The binder covers a surface made mostly of loops, where hydrophobic side chains lie among aspartates and exposed backbone, with a short helical stretch to one side. The target is a Fusarium protein, possibly a single domain, listed as "Chromosome 4, complete genome", and the binder is a nanobody.

Target: MPPRVPTEEDFSPLKSTLPHTLHFPDPPESTTTFLILFHGLGDHDVPYAGFAKNLNLPGVLGISVRGTSVLPAALMGTDVPGYHFGDDLTVDPNTGDIADDSGFEKARKLVMEKLITEVLIEKCGWEMRDIMFFGFGQGGSLALGLAAALDTTSRVTDVTEGENTTAAGNKTFKGLISLGGPLPQSMVSTVTNRRKSRTSVLVCQLDEDAVDAVKQEFDDVKVVQWKRRQLSMPIDRDEVLPLMQFFADKLRNEF

Starting nanobody: AVQLQASGGGFVQPGGSLRLSCAASGFTFSIFRMGWFRQAPGKEREFVSAIFWNAGITYYADSVKGRFTISRDNSKNTVYLQMNSLRAEDTATYYCAALLRFSTRFRENGYWGQGTQVTVSS

A model of the two together, with the target as the first chain:
Amino acid sequence: MPPRVPTEEDFSPLKSTLPHTLHFPDPPESTTTFLILFHGLGDHDVPYAGFAKNLNLPGVLGISVRGTSVLPAALMGTDVPGYHFGDDLTVDPNTGDIADDSGFEKARKLVMEKLITEVLIEKCGWEMRDIMFFGFGQGGSLALGLAAALDTTSRVTDVTEGENTTAAGNKTFKGLISLGGPLPQSMVSTVTNRRKSRTSVLVCQLDEDAVDAVKQEFDDVKVVQWKRRQLSMPIDRDEVLPLMQFFADKLRNEF
Amino acid sequence: AVQLQASGGGFVQPGGSLRLSCAASGFTFSIFRMGWFRQAPGKEREFVSAIFWNAGITYYADSVKGRFTISRDNSKNTVYLQMNSLRAEDTATYYCAALLRFSTRFRENGYWGQGTQVTVSS
């Protein structure tokens, strides 16, 4: 069945369970690819839909997801709550840093089952290879974890195909960018002979140990380091350009 | 500009107590996470304690848990470290640090003050 372009109504079942903000390409009928965006700790979905709008990638429907856990406004000292994607909010006792991996099981379930499987694939007829991610901080960690987990699930279900792993090895997302988010070990299989994911990955602003961990789980990894050490969303053309070029390359390489 | 001024260090006997203060200026204090770190000669700087946002959530390194207490007074833009049951291994220069609530990592995104010396010796 050929895929059809989703409408806002296709996403309406998610309004209470996985709140989100959409950015449709112009015209909406040009949609060929989905960009799912995950914000960082204490943020929310609206600014990342704005980031998708400013990228203005042709044929890309942006889906900015709100974090699945709440940080109450009183705790943050603000007028409005913030959100995050972790199952918990934990602190590394050796560094005092907020952990990038406090578990992502709630977010994984909602994103994979409700958004990707039920809406994009089953309802609208798309495939995993039509989906890209962008994530900042823990949102980047979530994106990496979703891609790393995908091949493990497919391997288990393919034993009856005459021991042919081609179908399992072909399940990939189109690509992802993690800006400052390391691979979450809680989402990595413990199987010692696991195959690396073939999802194309760009990691930005990760240290060498974090990059090495990503390369252990992914075949195709591009590494970007900005001159500026502070971790934030990009602030100038030099920082944004390699990210846009990665997405543009993925859009151009369709057969 | 962000400025952090740590004070309250000194000499103390083992088992004694000290209270460190870190006065902050140049930012909206209530939206920053505040932390204490220490560095002994020839060693790397290590985490001691942190207090998040509106003074409700605190964290401690295992080596100081139960002996040290972090607190903050937003009206004075000051974070405190009450150090009790001091030991020789607590001897170090103590630094305070501030981190915006959306940033997660002190080393990469923290603002650091000048240190104050704590010496625990008989």

All structures and binding outcomes here are predicted rather than measured. Numbering runs sequentially along each chain, without an antibody scheme. Target residues are marked as such; all others are the nanobody's. Each candidate is made from, and compared with, the best design so far, called the parent.

## Candidate 1

Problem: What does F106->W, in CDR3, do?

Solution: It is predicted to strengthen binding. F106 rests against target G96 and hydrogen-bonds through its backbone to target D97. Tryptophan keeps both contacts, adds packing against target D97 and hydrogen-bonds to the backbone of target G96. Its larger ring and NH donor probably suit this exposed loop. This candidate becomes the parent.

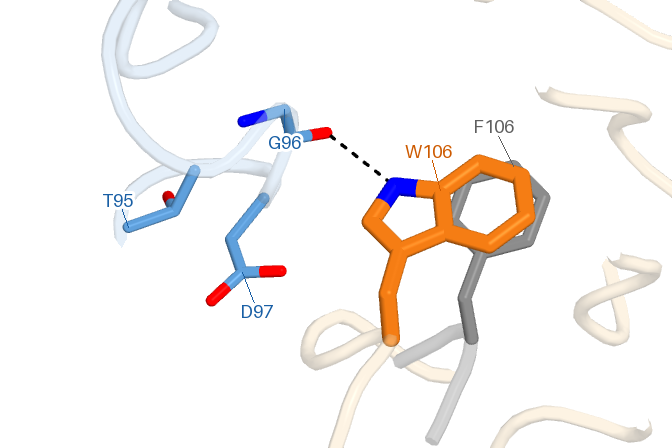
F106->W beside target T95, G96 and D97, with the old side chain gray, the new one orange and target residues blue. These views use one predicted model apiece and draw its polar contacts as dashes; the discussion ignores those that don't recur across predictions.

## Candidate 2

Problem: How does T104->L/G110->R, both in CDR3, fare?

Solution: Predicted binding is weaker, so the parent stays. L104 keeps the backbone hydrogen bond and packing with target I98, but only leans on target D100, where threonine makes a hydrogen bond. R110 loses glycine's backbone bond to target R229. Either loss could matter, and new contacts from framework F47 to target P93 and N94 do not compensate.

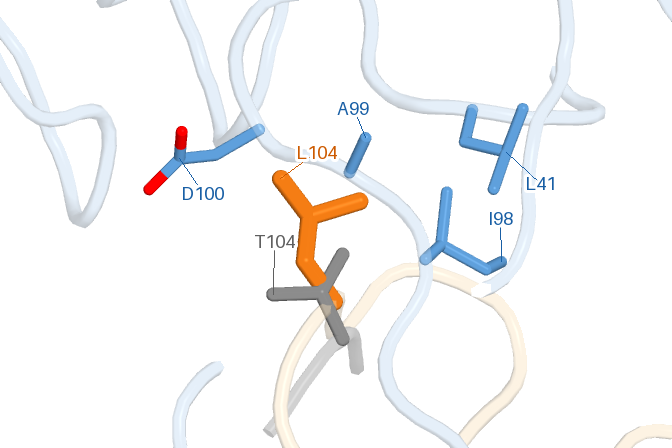
T104->L beside target L41, I98, A99 and D100.

## Candidate 3

Problem: What follows from Y59->I/R105->Y, in CDR2 and CDR3?

Solution: Predicted binding is about the same, and the parent is retained. I59 covers target V91 as tyrosine does. Y105 trades arginine's salt bridge to target D207 and contact with target D97 for a hydrogen bond and packing at target D100. T104 loses its hold on target I98, while F47 reaches target P93. Gains and losses may cancel.

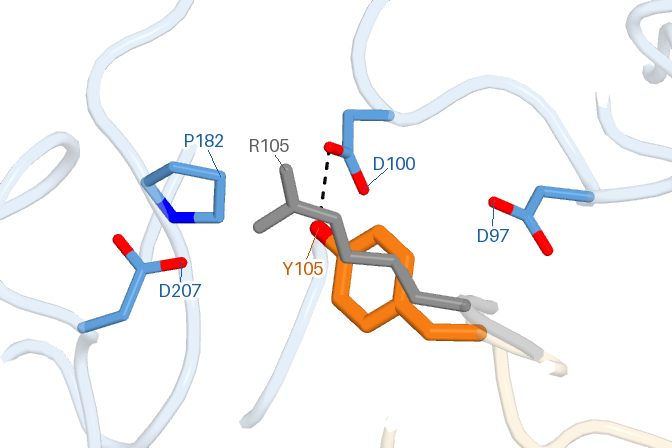
R105->Y among target D97, D100, P182 and D207.

## Candidate 4

Problem: What is the effect of R33->S/A55->V/G110->H, one substitution in each CDR?

Solution: It is predicted to destabilize the complex greatly, and is dropped. In the parent, R33 lies against target I98, A55 has no lasting contact, and the G110 backbone bonds to target R229. The candidate cannot be placed reliably on the target, so contacts cannot explain the loss or single out a substitution.

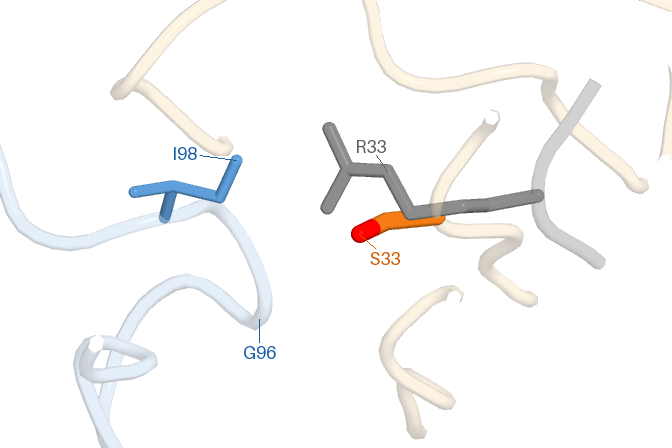
R33->S near target G96 and I98.

## Candidate 5

Problem: Does Y111->M, at the end of CDR3, change anything?

Solution: Predicted binding is essentially unchanged, and the parent stands. Methionine gives up tyrosine's hydrogen bond to target Q230 and finds no steady partner, while W53 gains packing against target L75. That bond therefore seems dispensable.

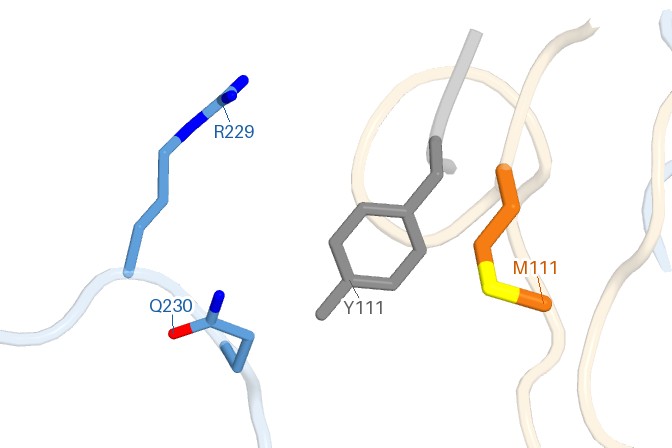
Y111->M beside target R229 and Q230.

## Candidate 6

Problem: What happens with L100->P/R101->P/S103->T, all in CDR3?

Solution: The trio is predicted to stabilize the complex and is carried forward. L100 only grazes target Q230, and R101 bonds to the backbone of target M76; neither proline holds a contact. Where S103 brushes target Q230, T103 settles against target L231, as does N109. F102 exchanges target L41 for target G40, and W53 loses a hydrogen bond to target L75. The prolines may stiffen the loop while threonine's methyl group suits the leucine, but their contributions cannot be separated.

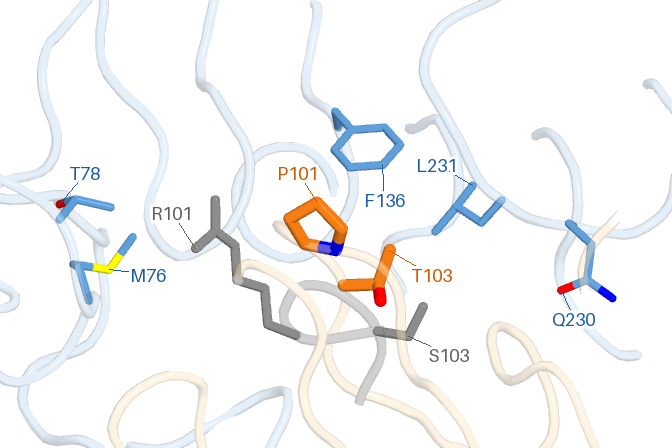
S103->T and R101->P with target M76, T78, F136, Q230 and L231.

## Candidate 7

Problem: How does R33->S/N54->G, in CDR1 and CDR2, compare with the parent?

Solution: It is predicted to boost binding greatly and becomes the new parent. S33 gives up arginine's contact with target I98. N54 only skims target L75, whereas G54 forms a backbone-to-backbone hydrogen bond with target M76. W53 now also reaches target L41, L89 and I98. Plausibly, the smaller serine makes room for the tryptophan, and glycine lets the loop approach closely. Neither is tested alone, though R33->S, also present in candidate 4, is evidently tolerated in this setting.

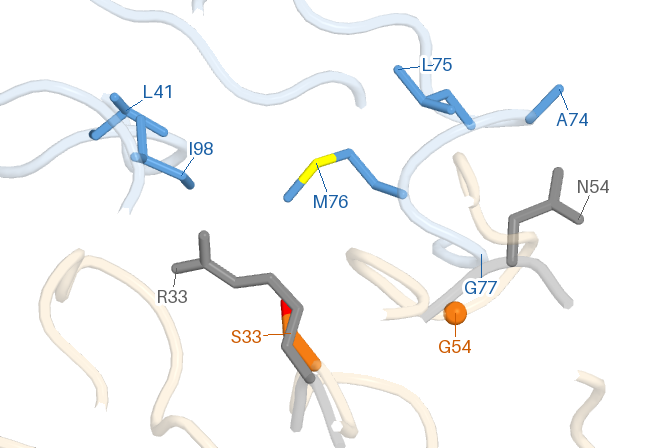
N54->G and R33->S with target L41, L75, M76 and I98.

## Candidate 8

Problem: What does R105->H do in CDR3?

Solution: Predicted binding holds roughly level, so arginine stays. Both residues lie against target D97. Histidine replaces the salt bridge to target D100 with a hydrogen bond and packing, suggesting that this acidic patch accepts a polar partner without a full positive charge.

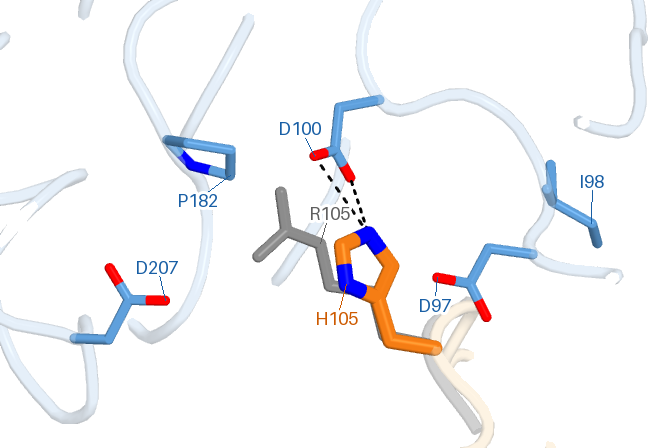
R105->H near target D97, I98, D100 and D207.

## Candidate 9

Problem: What comes of I57->T/T103->Q/N109->G, spanning CDR2 and CDR3?

Solution: Predicted binding is much weaker, and the parent is kept. T57 retains little of isoleucine's contact with target L75. Q103 bonds to the backbone of target L231, but the packing of T103 and N109 against that leucine is gone. F102 also leaves target G40, although I31 gains target T78. Poorer coverage of the two leucines is a likely cost.

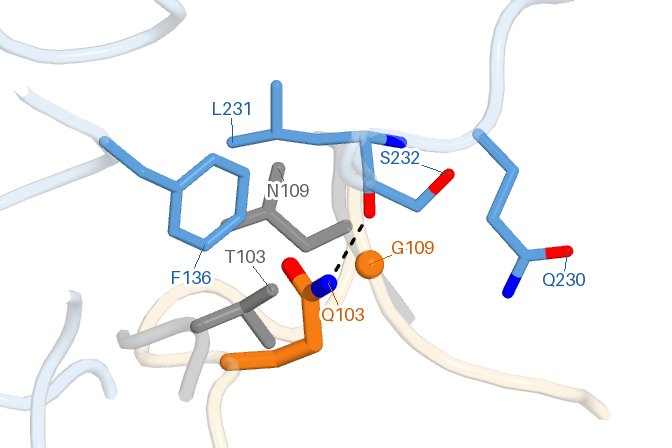
T103->Q and N109->G beside target F136, Q230, L231 and S232.

## Candidate 10

Problem: How does W53->V/I57->W/R105->L, in CDR2 and CDR3, turn out?

Solution: It is expected to hurt badly and is set aside. W53 fits among target L41, L71, L75, M76, L89 and I98; valine reaches only the methionine. W57 touches target L75 and L89, yet G54 and A55 lose their backbone bonds to target M76 and L75. L105 cannot keep the salt bridge to target D100. A tryptophan at 57 apparently does not make up for these combined losses.

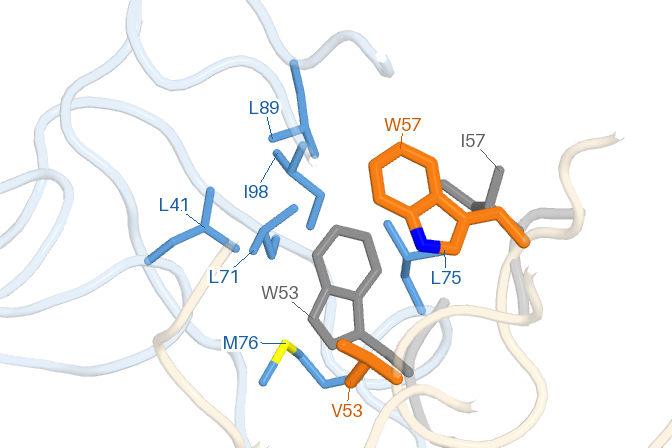
W53->V and I57->W among target L41, L71, L75, M76, L89 and I98.

## Candidate 11

Problem: What is the result of I31->Y/T104->I/G110->T, in CDR1 and CDR3?

Solution: It is predicted to diminish binding sharply, so the parent remains. Y31 makes fuller contact with target T78, I104 keeps threonine's contacts and adds target D100, and T110 loses only a faint touch on target Q230. R105 even gains a salt bridge to target D207. These contacts do not explain the result, although candidate 2 also replaces T104 and G110 and loses ground.

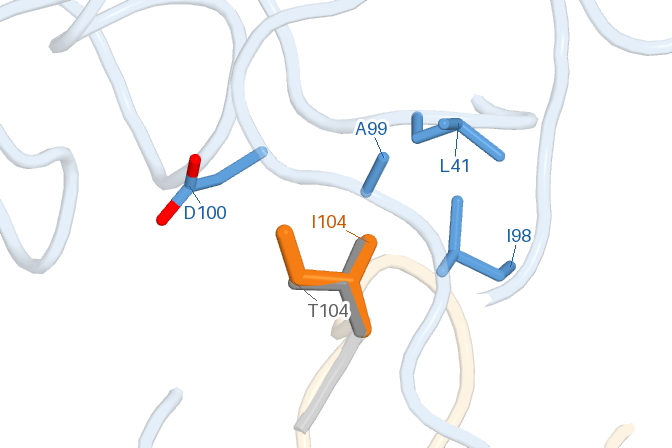
T104->I beside target L41, I98, A99 and D100.

## Candidate 12

Problem: Where does I57->T/W106->F/N109->G, in CDR2 and CDR3, lead?

Solution: It is predicted to weaken binding greatly and is not kept. T57 lets go of target L75, F106 lacks tryptophan's hydrogen bond to target G96, and G109 only grazes target L231. W53 also withdraws from target L41, L71 and L75. Loosening at several sites probably outweighs the new contacts made by F102, T103 and R105.

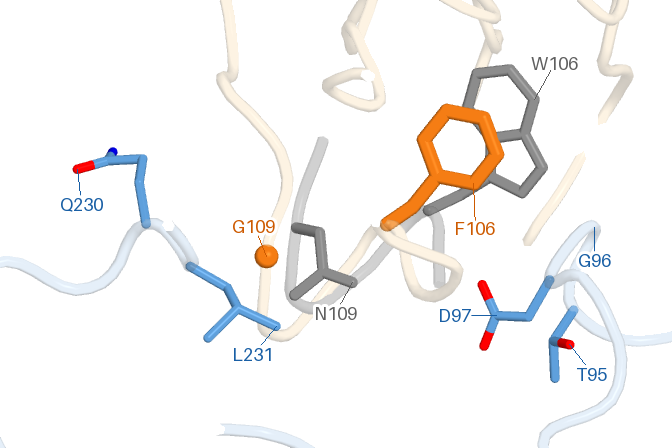
W106->F and N109->G with target T95, G96, D97, Q230 and L231.

## Candidate 13

Problem: What does W53->V, in CDR2, do on its own?

Solution: It is expected to hurt, and tryptophan stays. Valine merely brushes target L75 and M76 and misses the rest of the hydrophobic cluster, a loss that new contact between T103 and target F136 does not offset. Valine is nonpolar but seems too small to span the site.

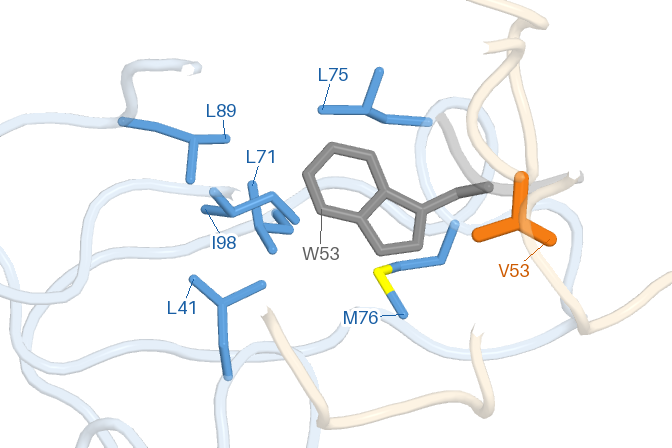
W53->V among target L41, L71, L75, M76, L89 and I98.

## Candidate 14

Problem: How does G54->H/T104->H/W106->K, in CDR2 and CDR3, fare?

Solution: It is predicted to destabilize the complex severely, leaving the parent in place. The original residues make backbone hydrogen bonds to target M76, I98 and D97, respectively. The new side chains may disturb these close approaches, but no trustworthy arrangement of the complex emerges, so the cause is uncertain.

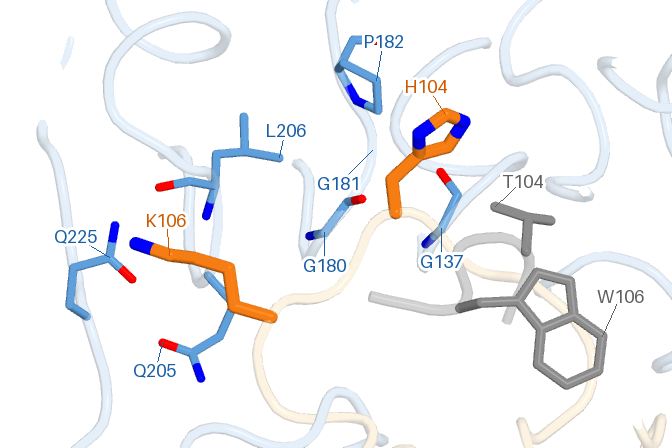
T104->H and W106->K, with the candidate overlaid on the parent's pose, shown with target G137, P182, Q205, L206 and Q225.

## Candidate 15

Problem: What happens with W53->I, in CDR2?

Solution: Predicted binding is weaker, and the parent is retained. Of tryptophan's partners, isoleucine keeps only target M76, and G54 and A55 lose their backbone bonds to target M76 and L75. As with valine, hydrophobicity alone appears insufficient without the reach of the broad ring.

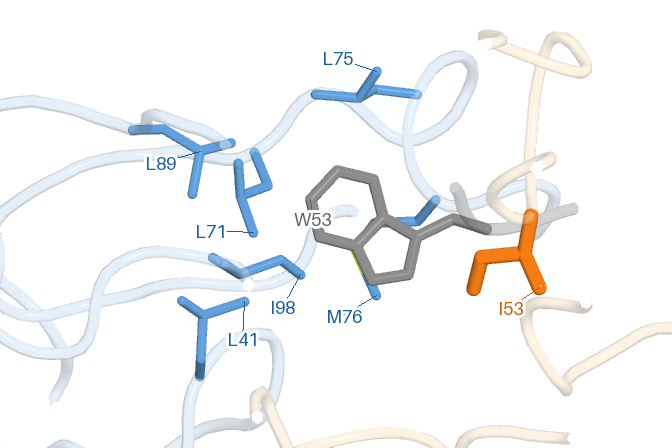
W53->I among target L41, L71, L75, M76, L89 and I98.

## The resulting design

The best design is candidate 7, with much stronger predicted binding than the start. It carries R33->S/N54->G/L100->P/R101->P/S103->T/F106->W.

Final nanobody: AVQLQASGGGFVQPGGSLRLSCAASGFTFSIFSMGWFRQAPGKEREFVSAIFWGAGITYYADSVKGRFTISRDNSKNTVYLQMNSLRAEDTATYYCAALPPFTTRWRENGYWGQGTQVTVSS

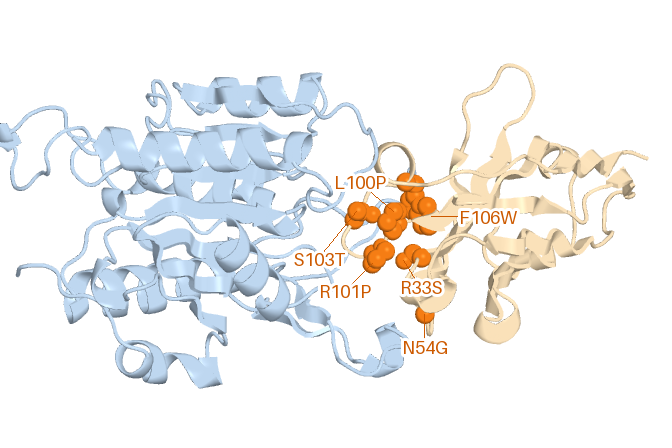
The whole final complex, with the target pale blue, the binder pale orange and side chains that differ from the start as orange spheres.

The predictions favor two tryptophans, each supported by single substitutions. W53 spans the hydrophobic cluster of target L41, L71, L75, M76, L89 and I98, while W106 packs and hydrogen-bonds along target G96 and D97.

Evidence from combined substitutions is less certain. It favors a small residue at 33, glycine at 54 against the backbone of target M76, isoleucine at 57 over target L75, and prolines at 100 and 101. It also favors T103 and N109 against target L231, and a small polar threonine at 104 beside target I98. Position 105 accepts arginine or histidine facing target D100, and 111 tolerates methionine in an earlier parent.

On these predictions, avoid smaller aliphatic residues at 53, bulkier residues at 104 and 110 together, and combinations that uncover target L75 and L231.